The target is L-rhamnose mutarotase.

Target sequence: MKRFCLALDLRPDPLLQEQYVRYHQHVWPEVQQSLRDAGVQDMEIYKLGDRLFMIMDVSDDFTFERKARMDAGNPKVQEWEAMMGRFQNVSADDDPYSRWQSMDRVFQLDSQSD

Starting binder sequence: PTEKEVLLSLVFVERGEDSELYKRAQNAKNREELIEVFKELIKGLDPEFAAFAKDEVKEKNIDFQ

Co-folded model of the target and the binder:
Amino acid sequence: MKRFCLALDLRPDPLLQEQYVRYHQHVWPEVQQSLRDAGVQDMEIYKLGDRLFMIMDVSDDFTFERKARMDAGNPKVQEWEAMMGRFQNVSADDDPYSRWQSMDRVFQLDSQSD
Amino acid sequence: PTEKEVLLSLVFVERGEDSELYKRAQNAKNREELIEVFKELIKGLDPEFAAFAKDEVKEKNIDFQ
Repeated sequence: MKRFCLALDLRPDPLLQEQYVRYHQHVWPEVQQSLRDAGVQDMEIYKLGDRLFMIMDVSDDFTFERKARMDAGNPKVQEWEAMMGRFQNVSADDDPYSRWQSMDRVFQLDSQSD
Repeated sequence: PTEKEVLLSLVFVERGEDSELYKRAQNAKNREELIEVFKELIKGLDPEFAAFAKDEVKEKNIDFQ
């Protein structure tokens, strides 16, 4: 199992940010299934002001490249990601799958075999 | 936030700012035109997202019925 931590900023529009949070109370079932099919075992998104923080626990064979290929062939995921892009503080030219920036782990308490 | 601002945000998220519906909302000159835009938005949404849009306006004390 691998863990990734990623960050992304929302547009600084309070109405859009409220809607972003509410949309994540009802994430499309097709989007949820696409995450499981790609090897995502758990995902949480946290918000602090304009900034989002995502934690992903994934299978050992997971790669962002494979997920991107699977998403490119999934019209429902493409529709969801286009909608999410309207909330996010990103350029229209940015690759949707590179908008989330990976974070470096600077400390881990249990660095032994556990 | 005004009724128009709330409607514009909902249409922006669902259709984008280049959509015909967004332009209609921007150009609306009275409350009746805003209501027509909202009804058109709801008509094109799956029931769960129609309910979301209705709840959003209700939380802002807006009556587009």

All structures here were modelled, so every effect on binding is a prediction rather than a measurement.

## Trial 1: F12Q

F12, on the binder's first helix, lay against target L16 and R86. F12Q was predicted to weaken binding. The variant could not be placed reliably on the target, perhaps because polar glutamine was a poor cover for leucine and the carbon stem of arginine. The swap was dropped.

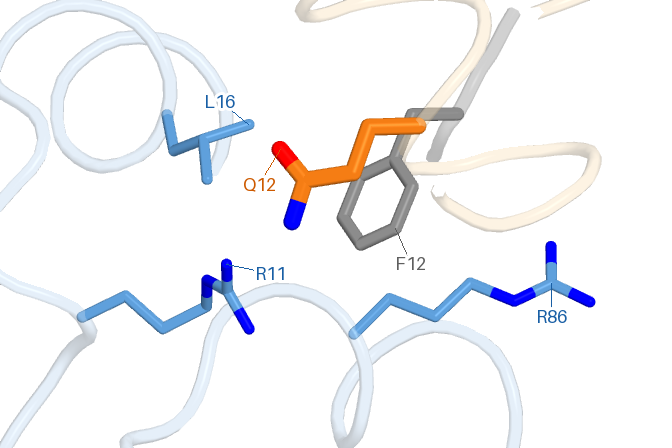
F12Q near target R11, L16 and R86, with the old side chain gray, the new one orange and target residues blue. Dashes in these pictures mark polar contacts in a single prediction; the text counts only contacts that most of the models share.

## Trial 2: E5K/F12Q/E59D

Alongside F12Q, this trial changed binder E5, which grazed target L15, and E59, which formed a salt bridge with target R22. The set was a predicted regression from the starting design. Again no trustworthy pose emerged. F12Q had done that alone, so little could be learned about its companions.

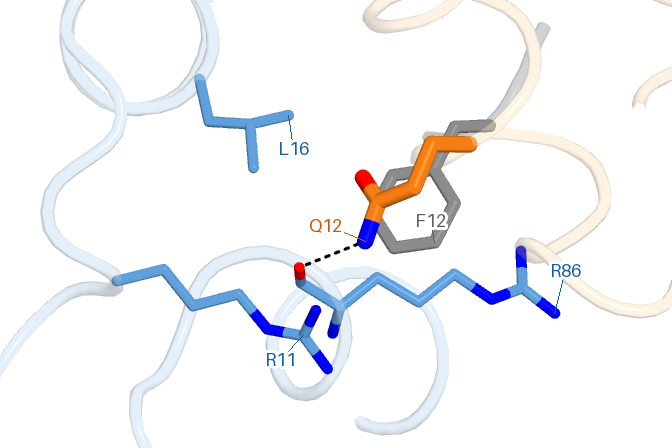
F12Q beside target R11, L16 and R86.

## Trial 3: S9T/R15F/E59R

Binder S9 touched target L15 and hydrogen-bonded to Q19, binder R15 brushed target R86, and E59 paired with target R22. This variant was predicted to bind about as well as the start, which stayed in place. T9 lost the hydrogen bond but added target L16, while F15 remained peripheral. R59 put a positive charge against target R22, but binder D55 picked up a salt bridge there, possibly compensating.

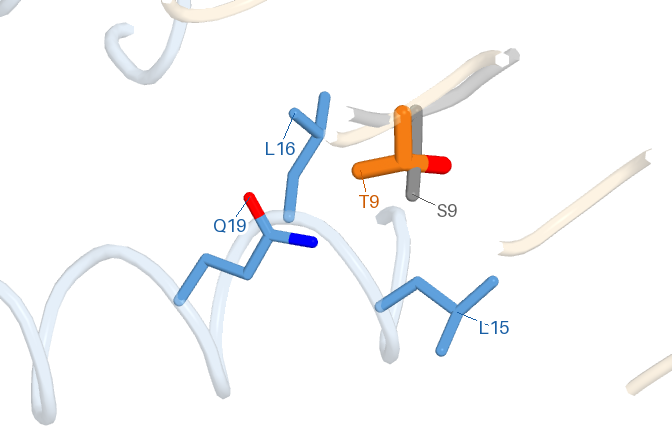
S9T with target L15, L16 and Q19.

## Trial 4: F52E

F52, on the binder's fourth helix, rested on target Q19, R22 and Y23. F52E left predicted binding essentially as it was and was not kept. Glutamate gave up the ring's packing for a salt bridge with target R22, and binder E56 also leaned on that arginine. Charge pairing may have repaid the lost surface.

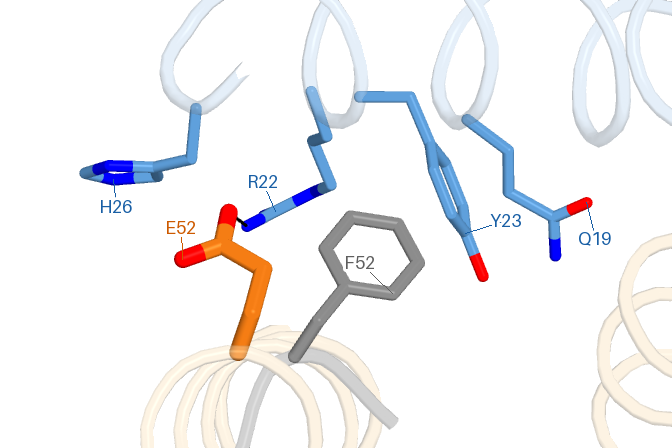
F52E with target Q19, R22, Y23 and H26.

## Trial 5: L10I

Binder L10 only skimmed target Q19. L10I brought no predicted change from the best design so far and was set aside. Isoleucine was just as marginal, as might be expected of a similar side chain at the interface's edge. Binder F52 gained contact with target H26, to no evident benefit.

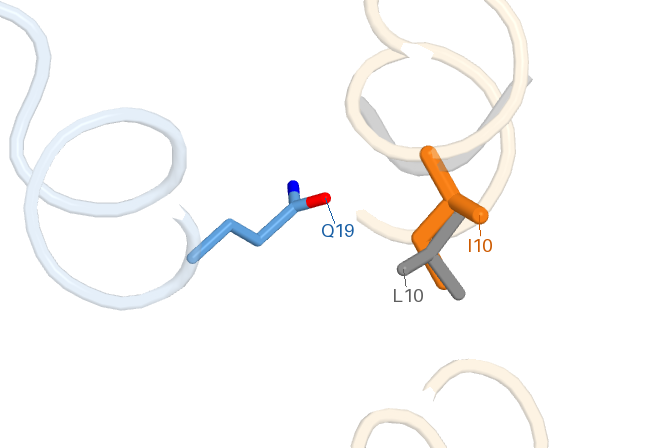
L10I next to target Q19.

## Trial 6: F49V

Binder F49, on the fourth helix, sat against target Y23 and W28. The F49V variant was predicted to bind better and became the best design so far. Valine kept W28, but both it and binder V13 lost Y23. Binder D46 and K60 also drew near like charges, target E79 and R22 respectively. These contacts did not explain the gain, though a smaller side chain may have let the helix settle more comfortably.

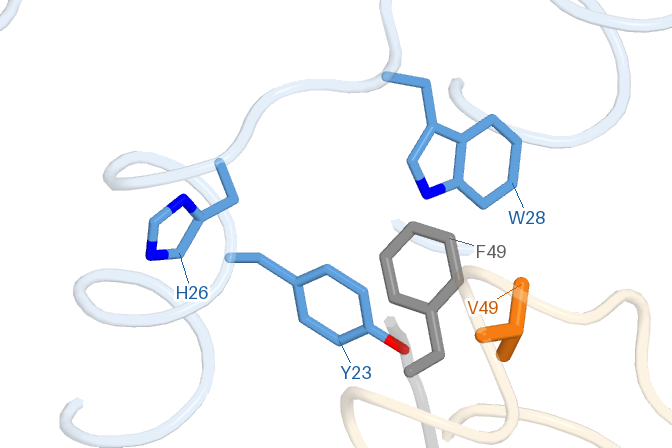
F49V with target Y23, H26 and W28.

## Trial 7: F52V

With V49 in place, binder F52 still covered target Q19, R22 and Y23. F52V was predicted to weaken binding and was dropped. Valine kept R22 and Y23 and added H26, but lost Q19. Unlike glutamate earlier, it offered no salt bridge in return for the ring, which may explain the difference.

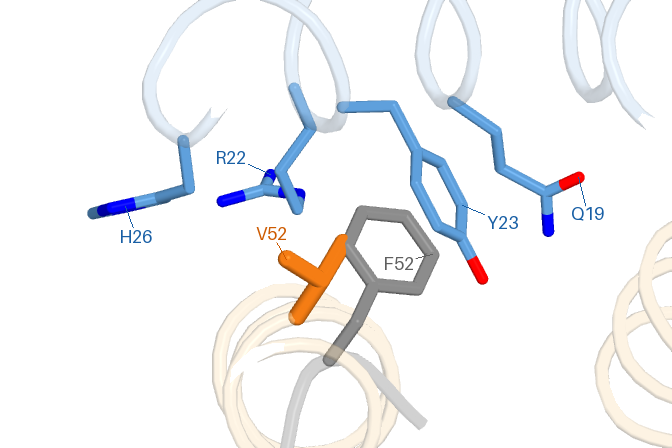
F52V among target Q19, R22, Y23 and H26.

## Trial 8: E56F

Binder E56 touched target Q19 and formed a salt bridge with R22, but also sat near the like-charged E18. E56F was a large predicted improvement on the best design so far and was carried forward with F49V. The ring spread across target L15, E18, Q19 and R22, and binder V6 joined in on L15. Broad packing and the removal of a repulsion probably outweighed the lost salt bridge. Long polar side chains have carbon stems on which a ring can rest.

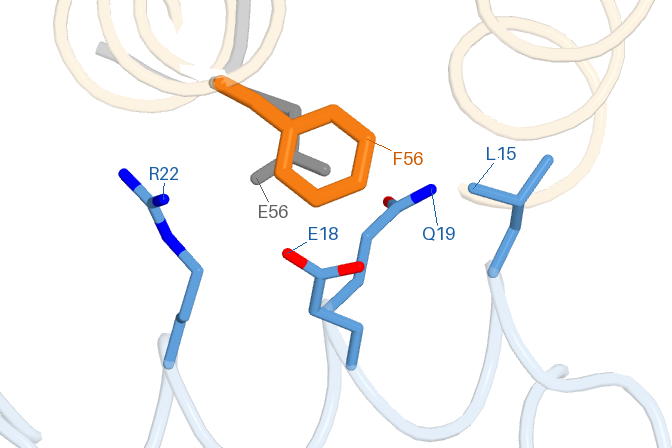
E56F with target L15, E18, Q19 and R22.

## Trial 9: L10Y/V13Y/D55V

Binder V13 nestled against target M83 and F87, with a backbone hydrogen bond to R86. Binder L10 and D55 only grazed target Q19 and R22, respectively. The variant was predicted to bind far worse and was discarded. The binder took a different pose, with Y13 at target R22, Y23 and H26, Y10 brushing Y23, W28 and M83, and V55 making no lasting contact. Tyrosine may have been too large for V13's niche, but no swap was isolated.

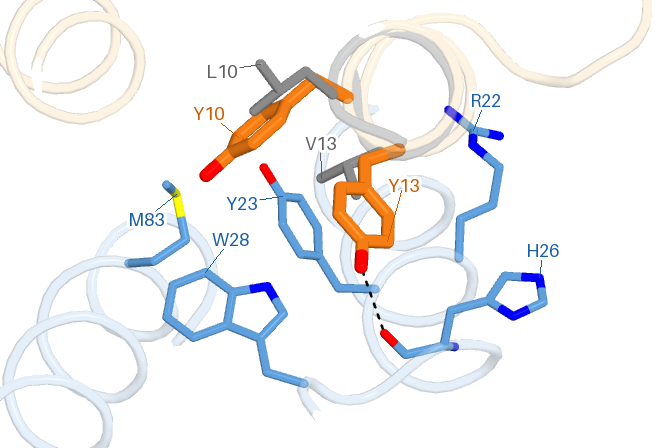
V13Y and L10Y near target R22, Y23, H26, W28 and M83, with the old binder overlaid on the new pose.

## Trial 10: S9L/E14D/E59D

Binder S9 and E14 hydrogen-bonded to target Q19 and Y23, respectively, while E59 paired with target R22 near E18. Together the swaps were predicted to weaken binding greatly and were dropped. L9 touched target L15, L16 and Q19, D14 made a backbone hydrogen bond to R86, and D59 kept the salt bridge. Both original hydrogen bonds vanished, as did binder V6's contact with target L15. Crowding at position 9 was one possible cause.

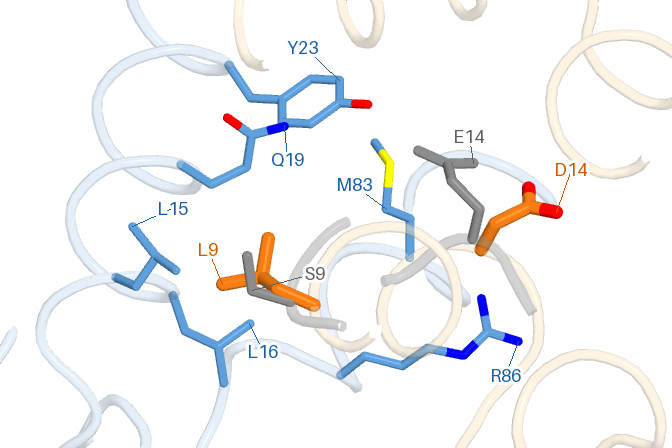
S9L and E14D with target L15, L16, Q19, Y23, M83 and R86.

## Trial 11: F52I

Binder F52 again began on target Q19, R22 and Y23. F52I was a predicted regression from the best design so far and was not kept. Isoleucine touched target Y23 and H26 but left Q19 and R22. As with valine, a branched hydrophobic side chain apparently could not replace the ring's reach.

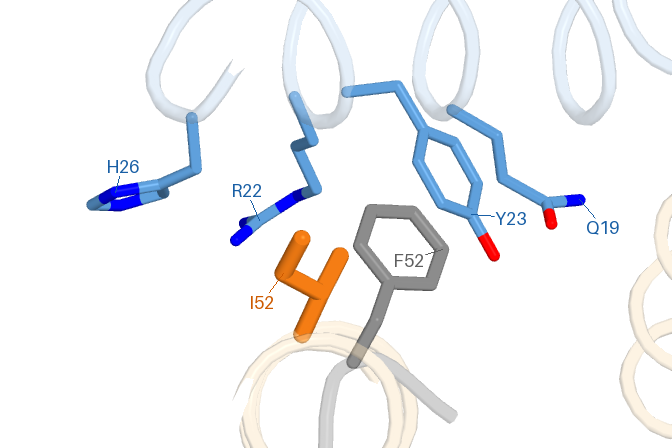
F52I beside target Q19, R22, Y23 and H26.

## Trial 12: E14Q/R15E/E59H

Binder E14 hydrogen-bonded to target Y23, binder R15 skimmed target R86, and E59 lay between the attraction of target R22 and the repulsion of E18. This variant was predicted to bind better, and all three swaps joined the best design so far. H59 hydrogen-bonded to target E18 and rested on R22, while Q14 and E15 made only glancing contacts. Histidine plausibly suited those oppositely charged neighbours, though the credit could not be divided.

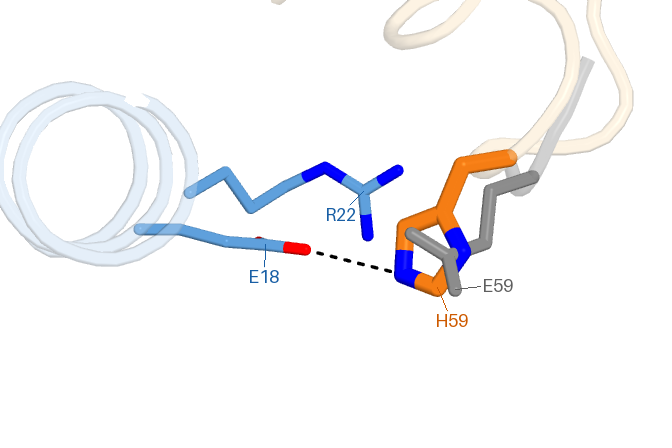
E59H with target E18 and R22.

## Trial 13: E5Y/S9V/F12V

Binder E5 grazed target L15, and S9 held its hydrogen bond to target Q19. F12 now covered target R11, L16 and R86, with a backbone hydrogen bond to R86. The swaps were predicted to weaken binding sharply and were discarded. Y5 gained hydrogen bonds to target D13 and the L15 backbone, but V9 lost Q19 and V12 hardly reached its partners. Binder E48 also lost target W28 and K76. Together, these losses probably outweighed the gains.

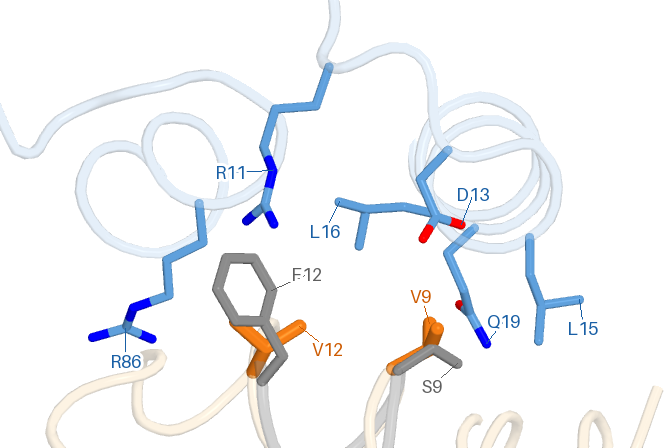
S9V and F12V with target R11, D13, L15, L16, Q19 and R86.

## Trial 14: S9F

Here binder S9, tucked against target L15 and Q19, was changed alone. S9F was a large predicted regression from the best design so far and was dropped. The binder shifted to another pose, placing F9 on target R22, Y23 and H26. The original site probably had no room for a ring, consistent with threonine appearing in a neutral variant and leucine in a much poorer one.

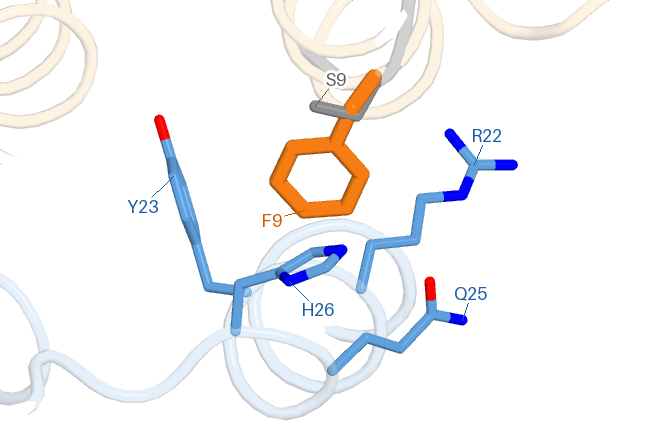
S9F near target R22, Y23, Q25 and H26, with the old binder overlaid on the new pose.

## Trial 15: E5P

Binder E5 had only a light touch on target L15. The E5P variant was predicted to bind about the same and was set aside. Proline was equally peripheral, although binder P1 and F56 lost contact with target L15. Proline disrupts helices less near their start, which may explain the tolerance.

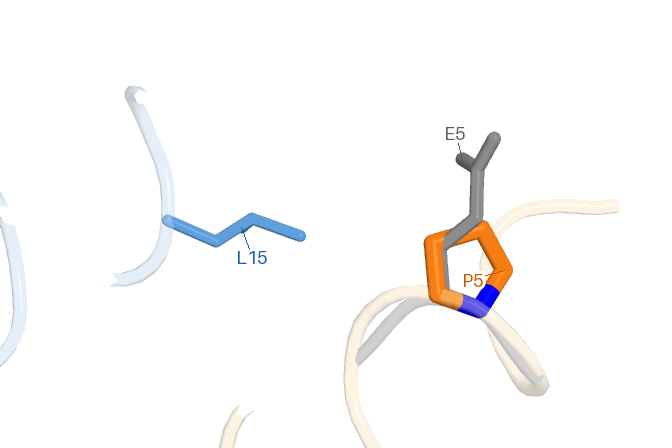
E5P next to target L15.

## Trial 16: V13M

Binder V13 fitted against target M83 and F87, its backbone hydrogen-bonded to R86. V13M was predicted to weaken binding greatly and was dropped. Methionine kept those contacts, but binder F12 lost target R11 and F56 lost target L15. Those changes hardly explained so large a fall, though the longer side chain may have wedged the surfaces apart.

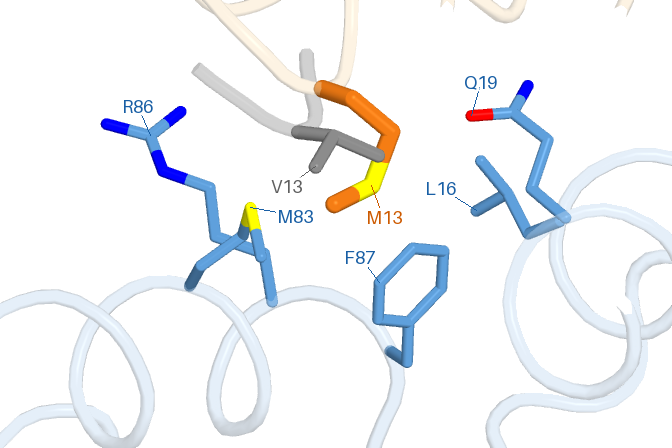
V13M with target L16, Q19, M83, R86 and F87.

## Trial 17: D46A

D46, in a binder loop, formed a salt bridge with target K76 while lying near the like-charged E79. D46A made no predicted difference from the best design so far and was not kept. Alanine merely brushed E79. An attraction and a repulsion disappeared together and may have cancelled.

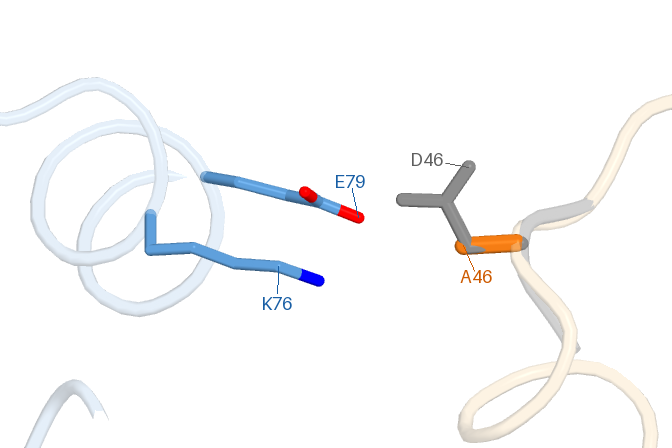
D46A with target K76 and E79.

## Trial 18: L10F/V49I/F56M

Binder L10 skimmed target Q19, V49 touched target W28, and F56 spanned target L15, E18, Q19 and R22. The variant was predicted to bind far worse and was discarded. F10 settled on Q19 and I49 kept W28, while M56 traded L15 and E18 for target Y23. Binder E48 lost target W28 and K76, and F12 lost target R11. Removing the ring at 56 was a plausible cause, but extra bulk at 10 or 49 could have contributed.

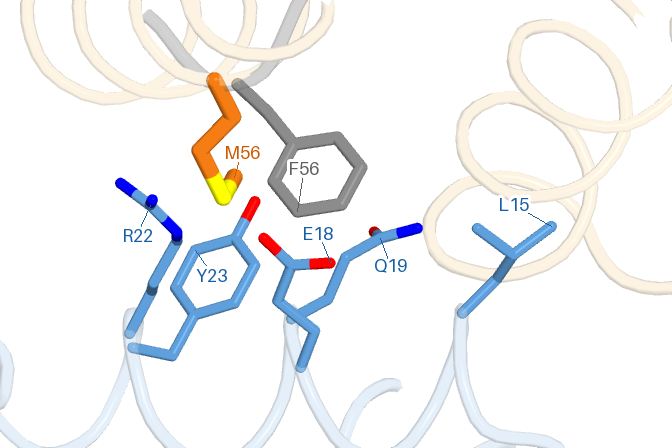
F56M with target L15, E18, Q19, R22 and Y23.

## Trial 19: F12L

Binder F12 lay across target R11, L16 and R86. F12L left predicted binding about as it was and was not adopted. Leucine kept only L16, while binder E17 gained a salt bridge with target R11 and S9 a backbone hydrogen bond to target Q19. Covering L16 may have been what mattered most, since the glutamine and valine variants had not maintained that packing.

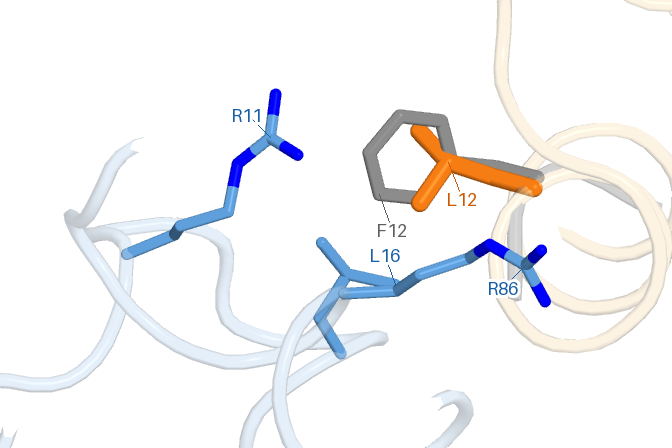
F12L with target R11, L16 and R86.

## The resulting design

The overall best came from trial 12 and carried E14Q/R15E/F49V/E56F/E59H. It was predicted to bind far better than the start, with a confidently modelled interface.

Final binder sequence: PTEKEVLLSLVFVQEGEDSELYKRAQNAKNREELIEVFKELIKGLDPEVAAFAKDFVKHKNIDFQ

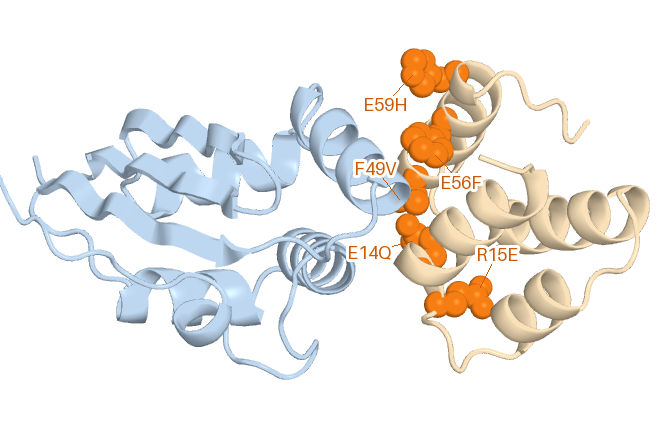
The whole final complex, with the target pale blue, the binder pale orange and side chains that differ from the start as orange spheres.

## What this target wants

The predictions favor two binder helices with closely sized side chains. On the first, position 9 should stay small, with serine able to hydrogen-bond to target Q19. Position 12 needs a substantial hydrophobic group, phenylalanine or leucine, over target L16. Position 13 suits a compact valine against target M83 and F87.

On the fourth helix, the models favor valine over phenylalanine at 49, beside target W28, and phenylalanine at 52 and 56, across the surface around target Q19 and R22. The ring at 56 gave the largest predicted gain from a single swap, while glutamate was a workable alternative at 52 in the starting design. Histidine at 59 appears to suit target E18 and R22, although it was never tested alone. Binder positions 5 and 46 look more forgiving.

The predictions argue against bulk at 9 or 13, glutamine at 12, valine or isoleucine at 52, and an acid at 56, where a salt bridge to target R22 comes with repulsion from E18.